The target is a TfoX N-terminal domain-containing protein.

Target sequence: MAYDEGLAARLRALLAGRSVTEKRMFGGYAFLLDGHLTVAASGRGGLLVRVAADRSAELLERPRTARMVMGGREMAGWLWVTGEPDVDDLDGPELAGWVAEAVAVVETLPPKRVRSKPVRSERRAAGTSPPGRRRG

Starting nanobody, numbered sequentially rather than by an antibody scheme: QVQLQESGGGLVQAGGSLRLSCAASGSTSGIPYIGWYRQAPGKEREFVAAIFPSGGTLYRDSVKGRFTISRDNAKNTVYLQMNSLKPEDTAVYYCAADIVGYDSLTRYWGQGTQVTVSS

Computed backbone of the complex, before any changes:
């Protein structure tokens, strides 16, 4: 596994009900809203978050927030946010607030209708599991 | 528990102006993000403009320079001033508020106000 599965699951929940596709990117796990890269769980830990350029200066004043750098180059419009090293303190409201920033900027962009996998609505009635309980 | 009420829509000739209002009521924790969206017949709802709690703003490219979003904190109301209106601006305009909770992000929508721009 090359990313924080716990963080990815939280991001998925925060984006539920939106037109979202998921993809391995940035050495981690990325979420695309209407075909636009929005947030990702970094493989090096922490959150990669897209933000509006004119909000970057304000947001960078927050603790443990830095410009995303790849290949020695700052990635315009992207921040890297980490929790405290000895506690995971991207708590619920903090994480949700970062996701809100990302949703806002991505929604300024026209939607891209790529041929993405649809969100599974699953069987609405599968009901019965196969027999064959075994110890697992 | 947030209610949003849009007002200010109507019929206007191309080149004209309208001012939309989005009044927020109910329990909010701080000042929320407020965005304006629009939906024309047969099209998907699309972003128009937004204002953040800090006062920062964002605009869809096709409305920059023509539309201005602003907020009156004392009235819990966000305005969208729409100038130089074009027929392609015809749509139902909705406001939305994003409310942050514990591991939740909930968007509340208003009922919409019709804007019709005739040529």
């Amino acid at each position: 596994m090359a990313y924080d599965e716990g963080l990815a699951a939280r991001l998925r929940a925060l984006l539920a009900g939106r037109s979202v596709t998921e993809k391995r990117m940035f050495g981690g796990y990325a979420f695309l809203l209407d075909g636009h890269l929005t947030v990702a769980a970094s493989g090096r830990g922490g959150l990669l978050v897209r933000v509006a350029a004119d909000r970057s200066a304000e947001l960078l004043e927050r603790p443990r927030t830095a410009r995303m750098v790849m290949g020695g180059r700052e990635m315009a419009g992207w921040l890297w946010v980490t929790g405290e090293p000895d506690v995971d303190d991207l708590d619920g409201p903090e994480l949700a607030g970062w996701v809100a920033e990302a949703v806002a900027v991505v929604e300024t962009l026209p939607p891209k209708r790529v041929r993405s996998k649809p969100v599974r609505s699953e069987r609405r009635a599968a009901g019965t599991s196969p027999p064959g309980r075994r110890r697992g | 528990q947030v209610q949003l009420q849009e007002s200010g829509g109507g019929l206007v000739q191309a080149g004209g102006s309208l001012r939309l209002s989005c009044a927020a009521s109910g329990s909010t924790s701080g000042i929320p993000y407020i965005g304006w969206y629009r939906q024309a017949p047969g099209k998907e709802r699309e972003f128009v403009a937004a204002i953040f709690p800090s006062g920062g703003t964002l605009y869809r490219d096709s409305v920059k320079g023509r539309f201005t979003i602003s907020r009156d904190n004392a009235k819990n109301t966000v305005y969208l001033q729409m100038n130089s209106l074009k027929p392609e601006d015809t749509a139902v305009y909705y406001c939305a508020a994003d409310i942050v909770g514990y591991d939740s992000l909930t968007r509340y929508w208003g009922q919409g106000t019709q804007v019709t721009v005739s040529s």

All structures and outcomes here are computational predictions, and none was checked by experiment.

## Candidate 1: positions 103 and 107

Two swaps in the binder's CDR3 loop, aspartate 103 to asparagine and arginine 107 to glycine, made predicted binding far weaker. Asp103 had formed a salt bridge with the target's Arg10, and Arg107 another with its Glu107. With both charges gone, the nanobody could not be placed reliably, and the starting design remained the parent sequence.

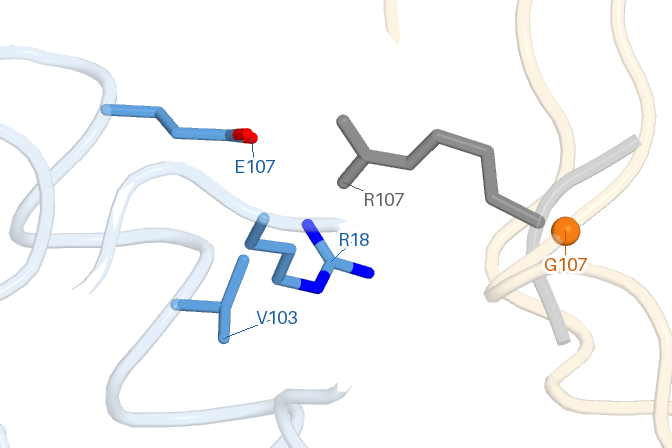
Arginine 107 to glycine overlaid on the parent's pose near Arg18, Val103 and Glu107, with the old side chain gray, the new residue orange and target residues blue. Only one of the repeated predictions is pictured each time, with dashes for its possible hydrogen bonds; the discussion ignores those that don't recur across predictions.

## Candidate 2: position 54

Changing serine 54 to tryptophan in CDR2 gave a poorer predicted binder. The small serine had hydrogen-bonded to the target's Arg55 and Glu58. A bulky indole may have been unable to replace those bonds, although the modelled complex was too uncertain to tell.

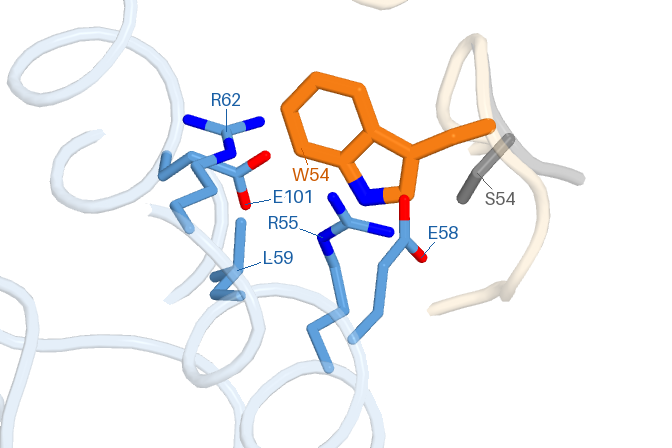
Serine 54 to tryptophan on the parent's pose, with target residues Arg55, Glu58 and Arg62.

## Candidate 3: position 98

Aspartate 98 to isoleucine, in CDR3, was predicted to be advantageous. The aspartate had grazed the target's Arg18, whereas the isoleucine brushed its Ala100. Elsewhere, the binder's Asp103 gained packing against target Arg10. Such light contacts at position 98 suggest an indirect benefit, perhaps through the way the loop sat. This candidate became the parent sequence.

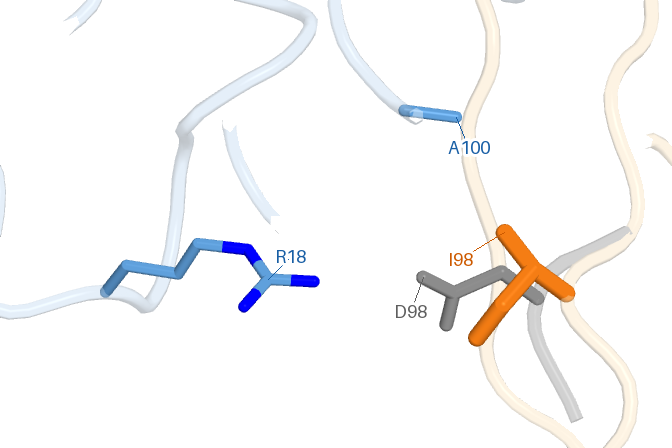
Aspartate 98 to isoleucine, with the target's Arg18 and Ala100.

## Candidate 4: position 104

With serine 104 to alanine in CDR3, predicted affinity was lower. Both side chains made only glancing contact with the target's Leu14 and Ala96, but the binder shifted position. The lost hydroxyl might have helped shape the loop; the contacts themselves did not explain the result.

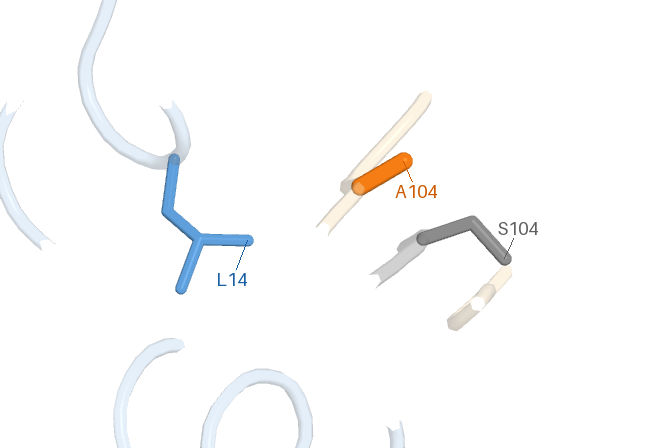
Serine 104 to alanine beside the target's Leu14.

## Candidate 5: positions 52 and 56

Phenylalanine 52 to isoleucine and glycine 56 to tryptophan, both in CDR2, were together predicted to be severely damaging. Phe52 had rested against the target's Arg55 and Glu101, while Gly56 just reached that arginine. No dependable binding arrangement emerged. Losing the flat ring, crowding the glycine's space, or both could have been responsible.

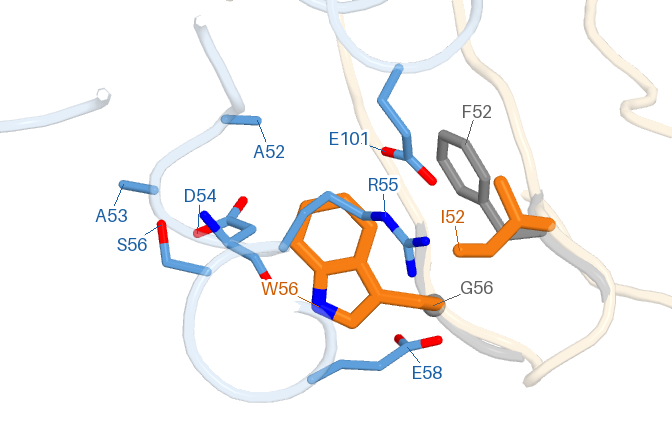
Glycine 56 to tryptophan and phenylalanine 52 to isoleucine on the parent's pose, near target Arg55, Glu58 and Glu101.

## Candidate 6: positions 33 and 100

Pairing tyrosine 33 to phenylalanine in CDR1 with valine 100 to isoleucine in CDR3 weakened predicted binding. Tyr33 had lain against the target's Ala100 and Ala104, and phenylalanine kept only the latter. Ile100 retained valine's contact with target Ala96 and also reached Pro93. Both swaps were conservative, and neither could be singled out as the cause.

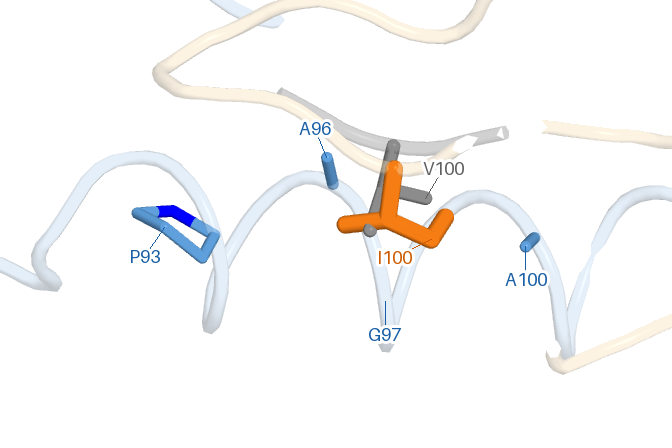
Valine 100 to isoleucine, with the target's Pro93, Ala96, Gly97 and Ala100.

## Candidate 7: position 52

Swapping phenylalanine 52 to tryptophan produced a much poorer predicted binder. Phenylalanine's packing against the target's Arg55 and Glu101 gave way to an uncertain complex. An aromatic side chain was apparently not enough, possibly because the larger double ring did not fit the same space.

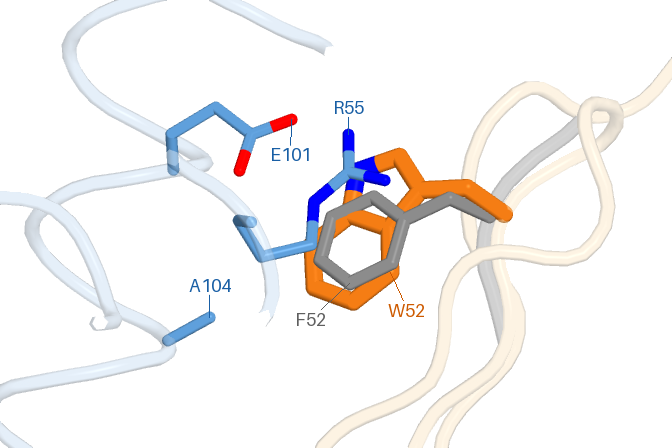
Phenylalanine 52 to tryptophan on the parent's pose, with target Arg55, Glu101 and Ala104.

## Candidate 8: position 54

Serine 54 to histidine lowered predicted affinity sharply. The serine's hydrogen bonds to target Arg55 and Glu58 were again at stake, and the binder found no convincing placement. Histidine can form hydrogen bonds too, so its size or geometry may have been the obstacle in this parent sequence.

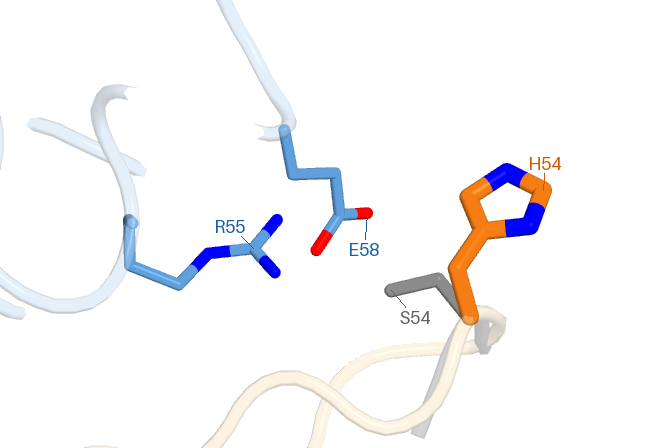
Serine 54 to histidine on the parent's pose, beside the target's Arg55 and Glu58.

## Candidate 9: position 107

After the swap of arginine 107 to tyrosine, predicted binding was far weaker. Arg107 had paired with the target's Glu107 while sitting near its positively charged Arg18. Tyrosine removed the charge behind both the attraction and the repulsion, and the complex became poorly defined, suggesting that the salt bridge mattered more.

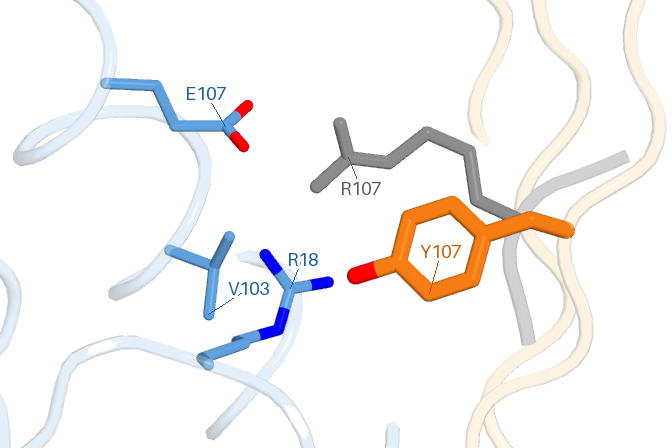
Arginine 107 to tyrosine on the parent's pose, with target Arg18, Val103 and Glu107.

## Candidate 10: position 103

On its own, aspartate 103 to asparagine was predicted to be highly damaging. Asp103 had both packed against and formed a salt bridge with the target's Arg10, whereas the variant had no reliable docking position. Because asparagine is nearly the same size but neutral, the result pointed to the negative charge.

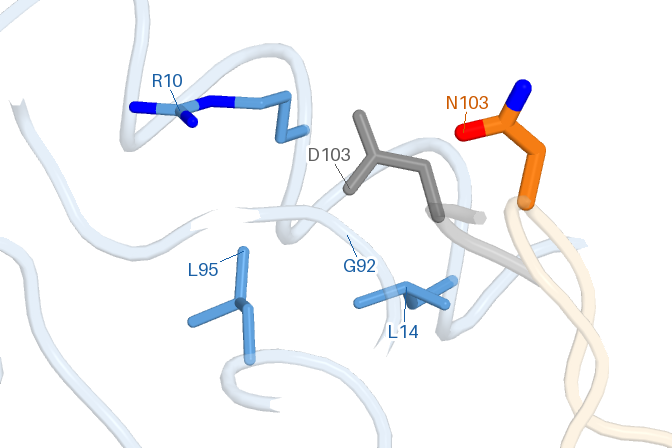
Aspartate 103 to asparagine, with the target's Arg10, Leu14, Gly92 and Leu95.

## Candidate 11: position 52

Phenylalanine 52 to glutamate gave much lower predicted affinity. The ring had contacted both Arg55 and Glu101 on the target, and without it the binder's placement was unresolved. Glutamate could in principle pair with the arginine, but it lacks a broad packing surface and may have been repelled by Glu101.

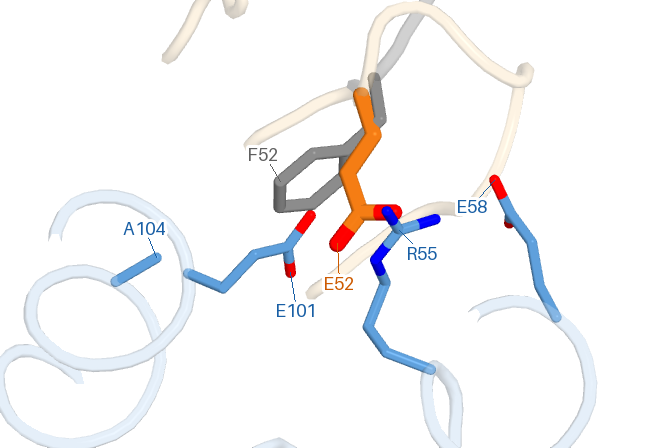
Phenylalanine 52 to glutamate on the parent's pose, near target Arg55, Glu58 and Glu101.

## Candidate 12: positions 32 and 54

Combining proline 32 to tyrosine in CDR1 with serine 54 to aspartate in CDR2 yielded a far better predicted binder. Pro32 had packed only against the target's Ala100. Tyr32 spread across target Gly97, Ala100 and Glu101, and hydrogen-bonded to Arg62 and Glu101. Asp54 traded serine's hydrogen bonds for a salt bridge with target Arg55, despite lying near the negative Glu58.

A ring that covers small helix residues while its hydroxyl reaches charged ones seemed well suited to this patch. Still, the binder also moved, and the gain could not be divided between the swaps. Both joined Ile98 in the parent sequence.

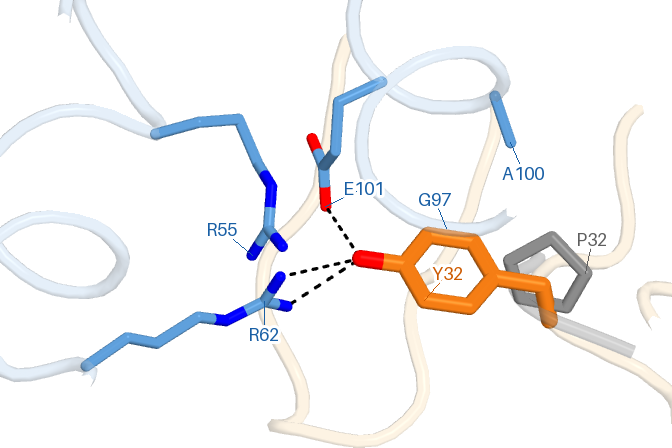
Proline 32 to tyrosine, with the old binder overlaid on the new pose near target Arg62, Gly97, Ala100 and Glu101.

## Candidate 13: positions 52 and 103

Phenylalanine 52 to glutamine, together with aspartate 103 to tyrosine, left predicted binding weaker. Gln52 hydrogen-bonded to the target's Arg55 and Glu101, replacing the ring's packing against those residues and Ala104. Tyr103 lost the salt bridge to target Arg10 and only skimmed Leu14.

As the binder shifted, its Asp54 lost the bridge to Arg55, and its Tyr33 left target Ala100 while gaining hydrogen bonds to Arg55 and Glu101. The new polar contacts apparently did not make up for the losses.

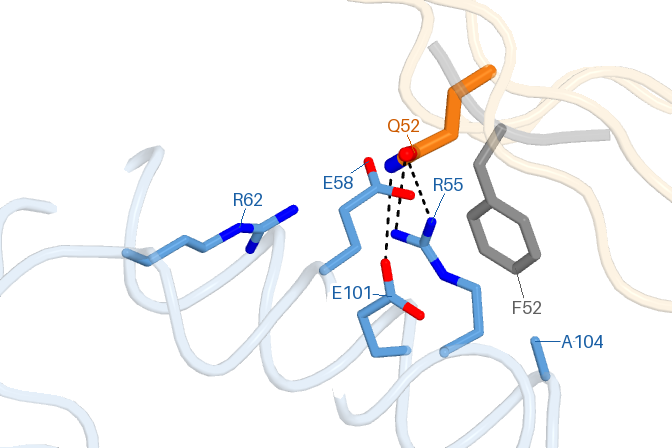
Phenylalanine 52 to glutamine, with the target's Arg55, Glu101 and Ala104.

## Candidate 14: positions 100 and 107

Valine 100 to serine and arginine 107 to lysine, both in CDR3, were jointly predicted to be very damaging. Val100 had packed against the target's Ala96, and Arg107 had bridged to its Glu107 despite the nearby Arg18 and Arg123. The variant could not be positioned with confidence. Lysine preserved the charge, so its shorter reach, the loss of valine's nonpolar surface, or both may have mattered.

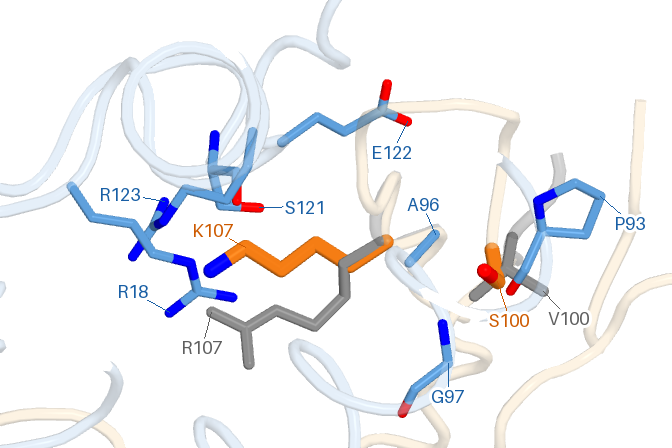
Arginine 107 to lysine and valine 100 to serine on the parent's pose, near target Arg18, Ala96, Glu122 and Arg123.

## Candidate 15: position 99

Trimming isoleucine 99 to valine in CDR3 was predicted to be tolerated, with essentially no change. Neither residue touched the target consistently, which probably explained the indifference, although the binder's Leu105 lost its packing against target Val99. The parent sequence kept isoleucine.

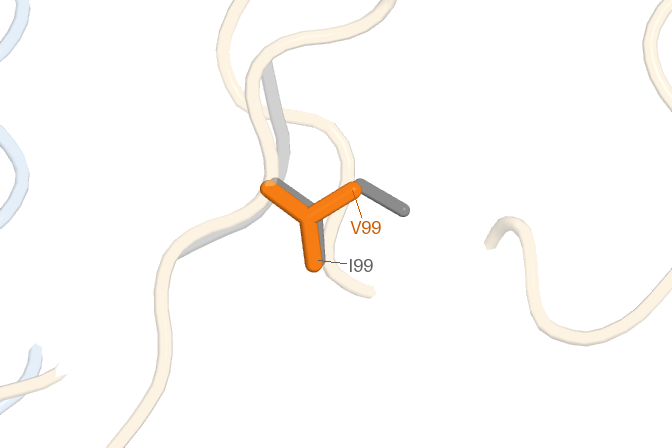
Isoleucine 99 to valine, with no target residue near enough to draw.

## Candidate 16: positions 103 and 106

With aspartate 103 to alanine and threonine 106 to asparagine in CDR3, predicted affinity was far lower. Ala103 gave up the salt bridge to target Arg10 for a faint contact with Leu14. Asn106 lost threonine's light touch on target Arg123, and the binder shifted. Candidate 10 made the missing charge the likelier cause, though this pair did not isolate it.

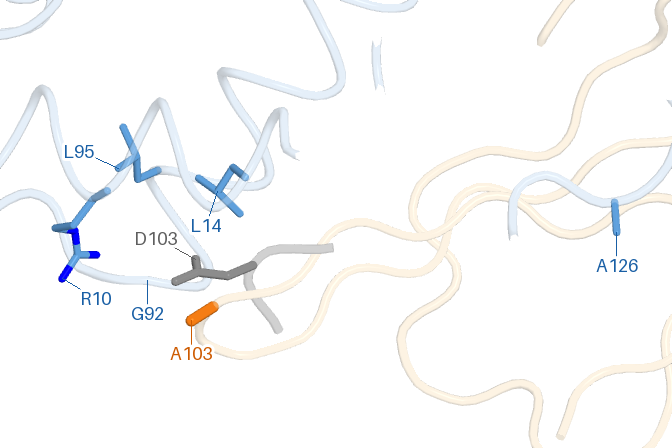
Aspartate 103 to alanine, with the target's Arg10, Leu14 and Gly92.

## Candidate 17: position 54

Aspartate 54 to tyrosine left predicted binding about the same. The salt bridge to the target's Arg55 disappeared, but so did the repulsion from its Glu58, which tyrosine merely brushed. Those effects may have cancelled. A large ring was therefore acceptable here, unlike in candidates 2 and 8, perhaps because the binder now carried Tyr32 and sat differently. Asp54 stayed in the parent sequence.

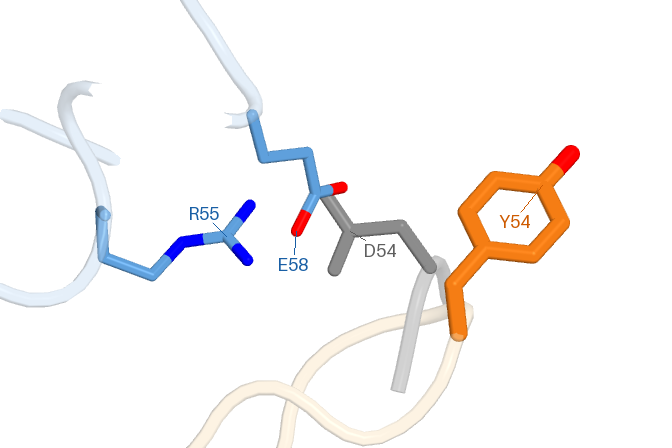
Aspartate 54 to tyrosine beside the target's Arg55 and Glu58.

## Candidate 18: position 53

Proline 53 to serine in CDR2 made predicted binding stronger. Neither residue held a steady contact with the target, but over in CDR3, Asp103 gained a backbone-to-backbone hydrogen bond with target Gly92. Releasing proline's constraint on the backbone may have let the binder settle better, though the local contacts offered no explanation. The swap was kept.

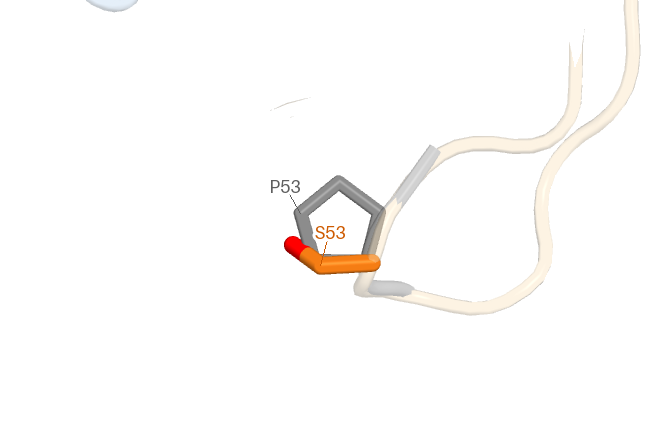
Proline 53 to serine, with no target residue within drawing range.

## What the predictions favor

Candidate 18 was the best design overall and a far better predicted binder than the start. It carried Tyr32, Ser53, Asp54 and Ile98, and its interface was modelled with confidence.

Final sequence: QVQLQESGGGLVQAGGSLRLSCAASGSTSGIYYIGWYRQAPGKEREFVAAIFSDGGTLYRDSVKGRFTISRDNAKNTVYLQMNSLKPEDTAVYYCAAIIVGYDSLTRYWGQGTQVTVSS

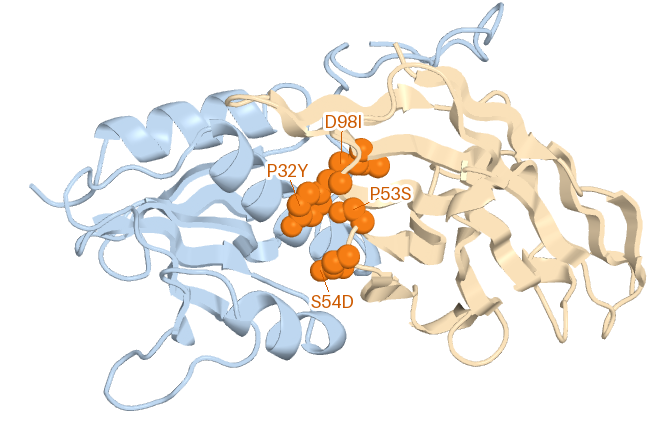
The whole final complex, with the target pale blue, the binder pale orange and side chains that differ from the start as orange spheres.

The predictions favored a binder that covered the target's helical surface from Pro93 to Thr108 with aromatic and nonpolar side chains. The binder's Tyr32, Tyr33, Phe52, Leu58, Val100 and Leu105 did this, helped by framework residues Tyr37 and Phe47. Tyr32 combined packing with hydrogen bonds, and position 52 appeared to need a ring of phenylalanine's size.

Around that patch, the predictions favored complementary charges: aspartate at binder position 103 for target Arg10, and arginine at 107 for target Glu107 and, in the final model, Glu122. That model also placed the target's tail, from Glu122 to Thr128, against the binder's N-terminus and residues including Tyr108 and Trp109, though these contacts went largely untested. Isoleucine at binder position 98 and serine at 53 seemed to help indirectly, while position 54 accepted aspartate or tyrosine once Tyr32 was present.

The predictions argued against removing the binder's charge at 103 or replacing its Arg107 or Phe52, since every candidate that did so fared worse. They also disfavored alanine at 104, phenylalanine at 33 paired with isoleucine at 100, and tryptophan or histidine at 54 in the parent sequences where those were tried.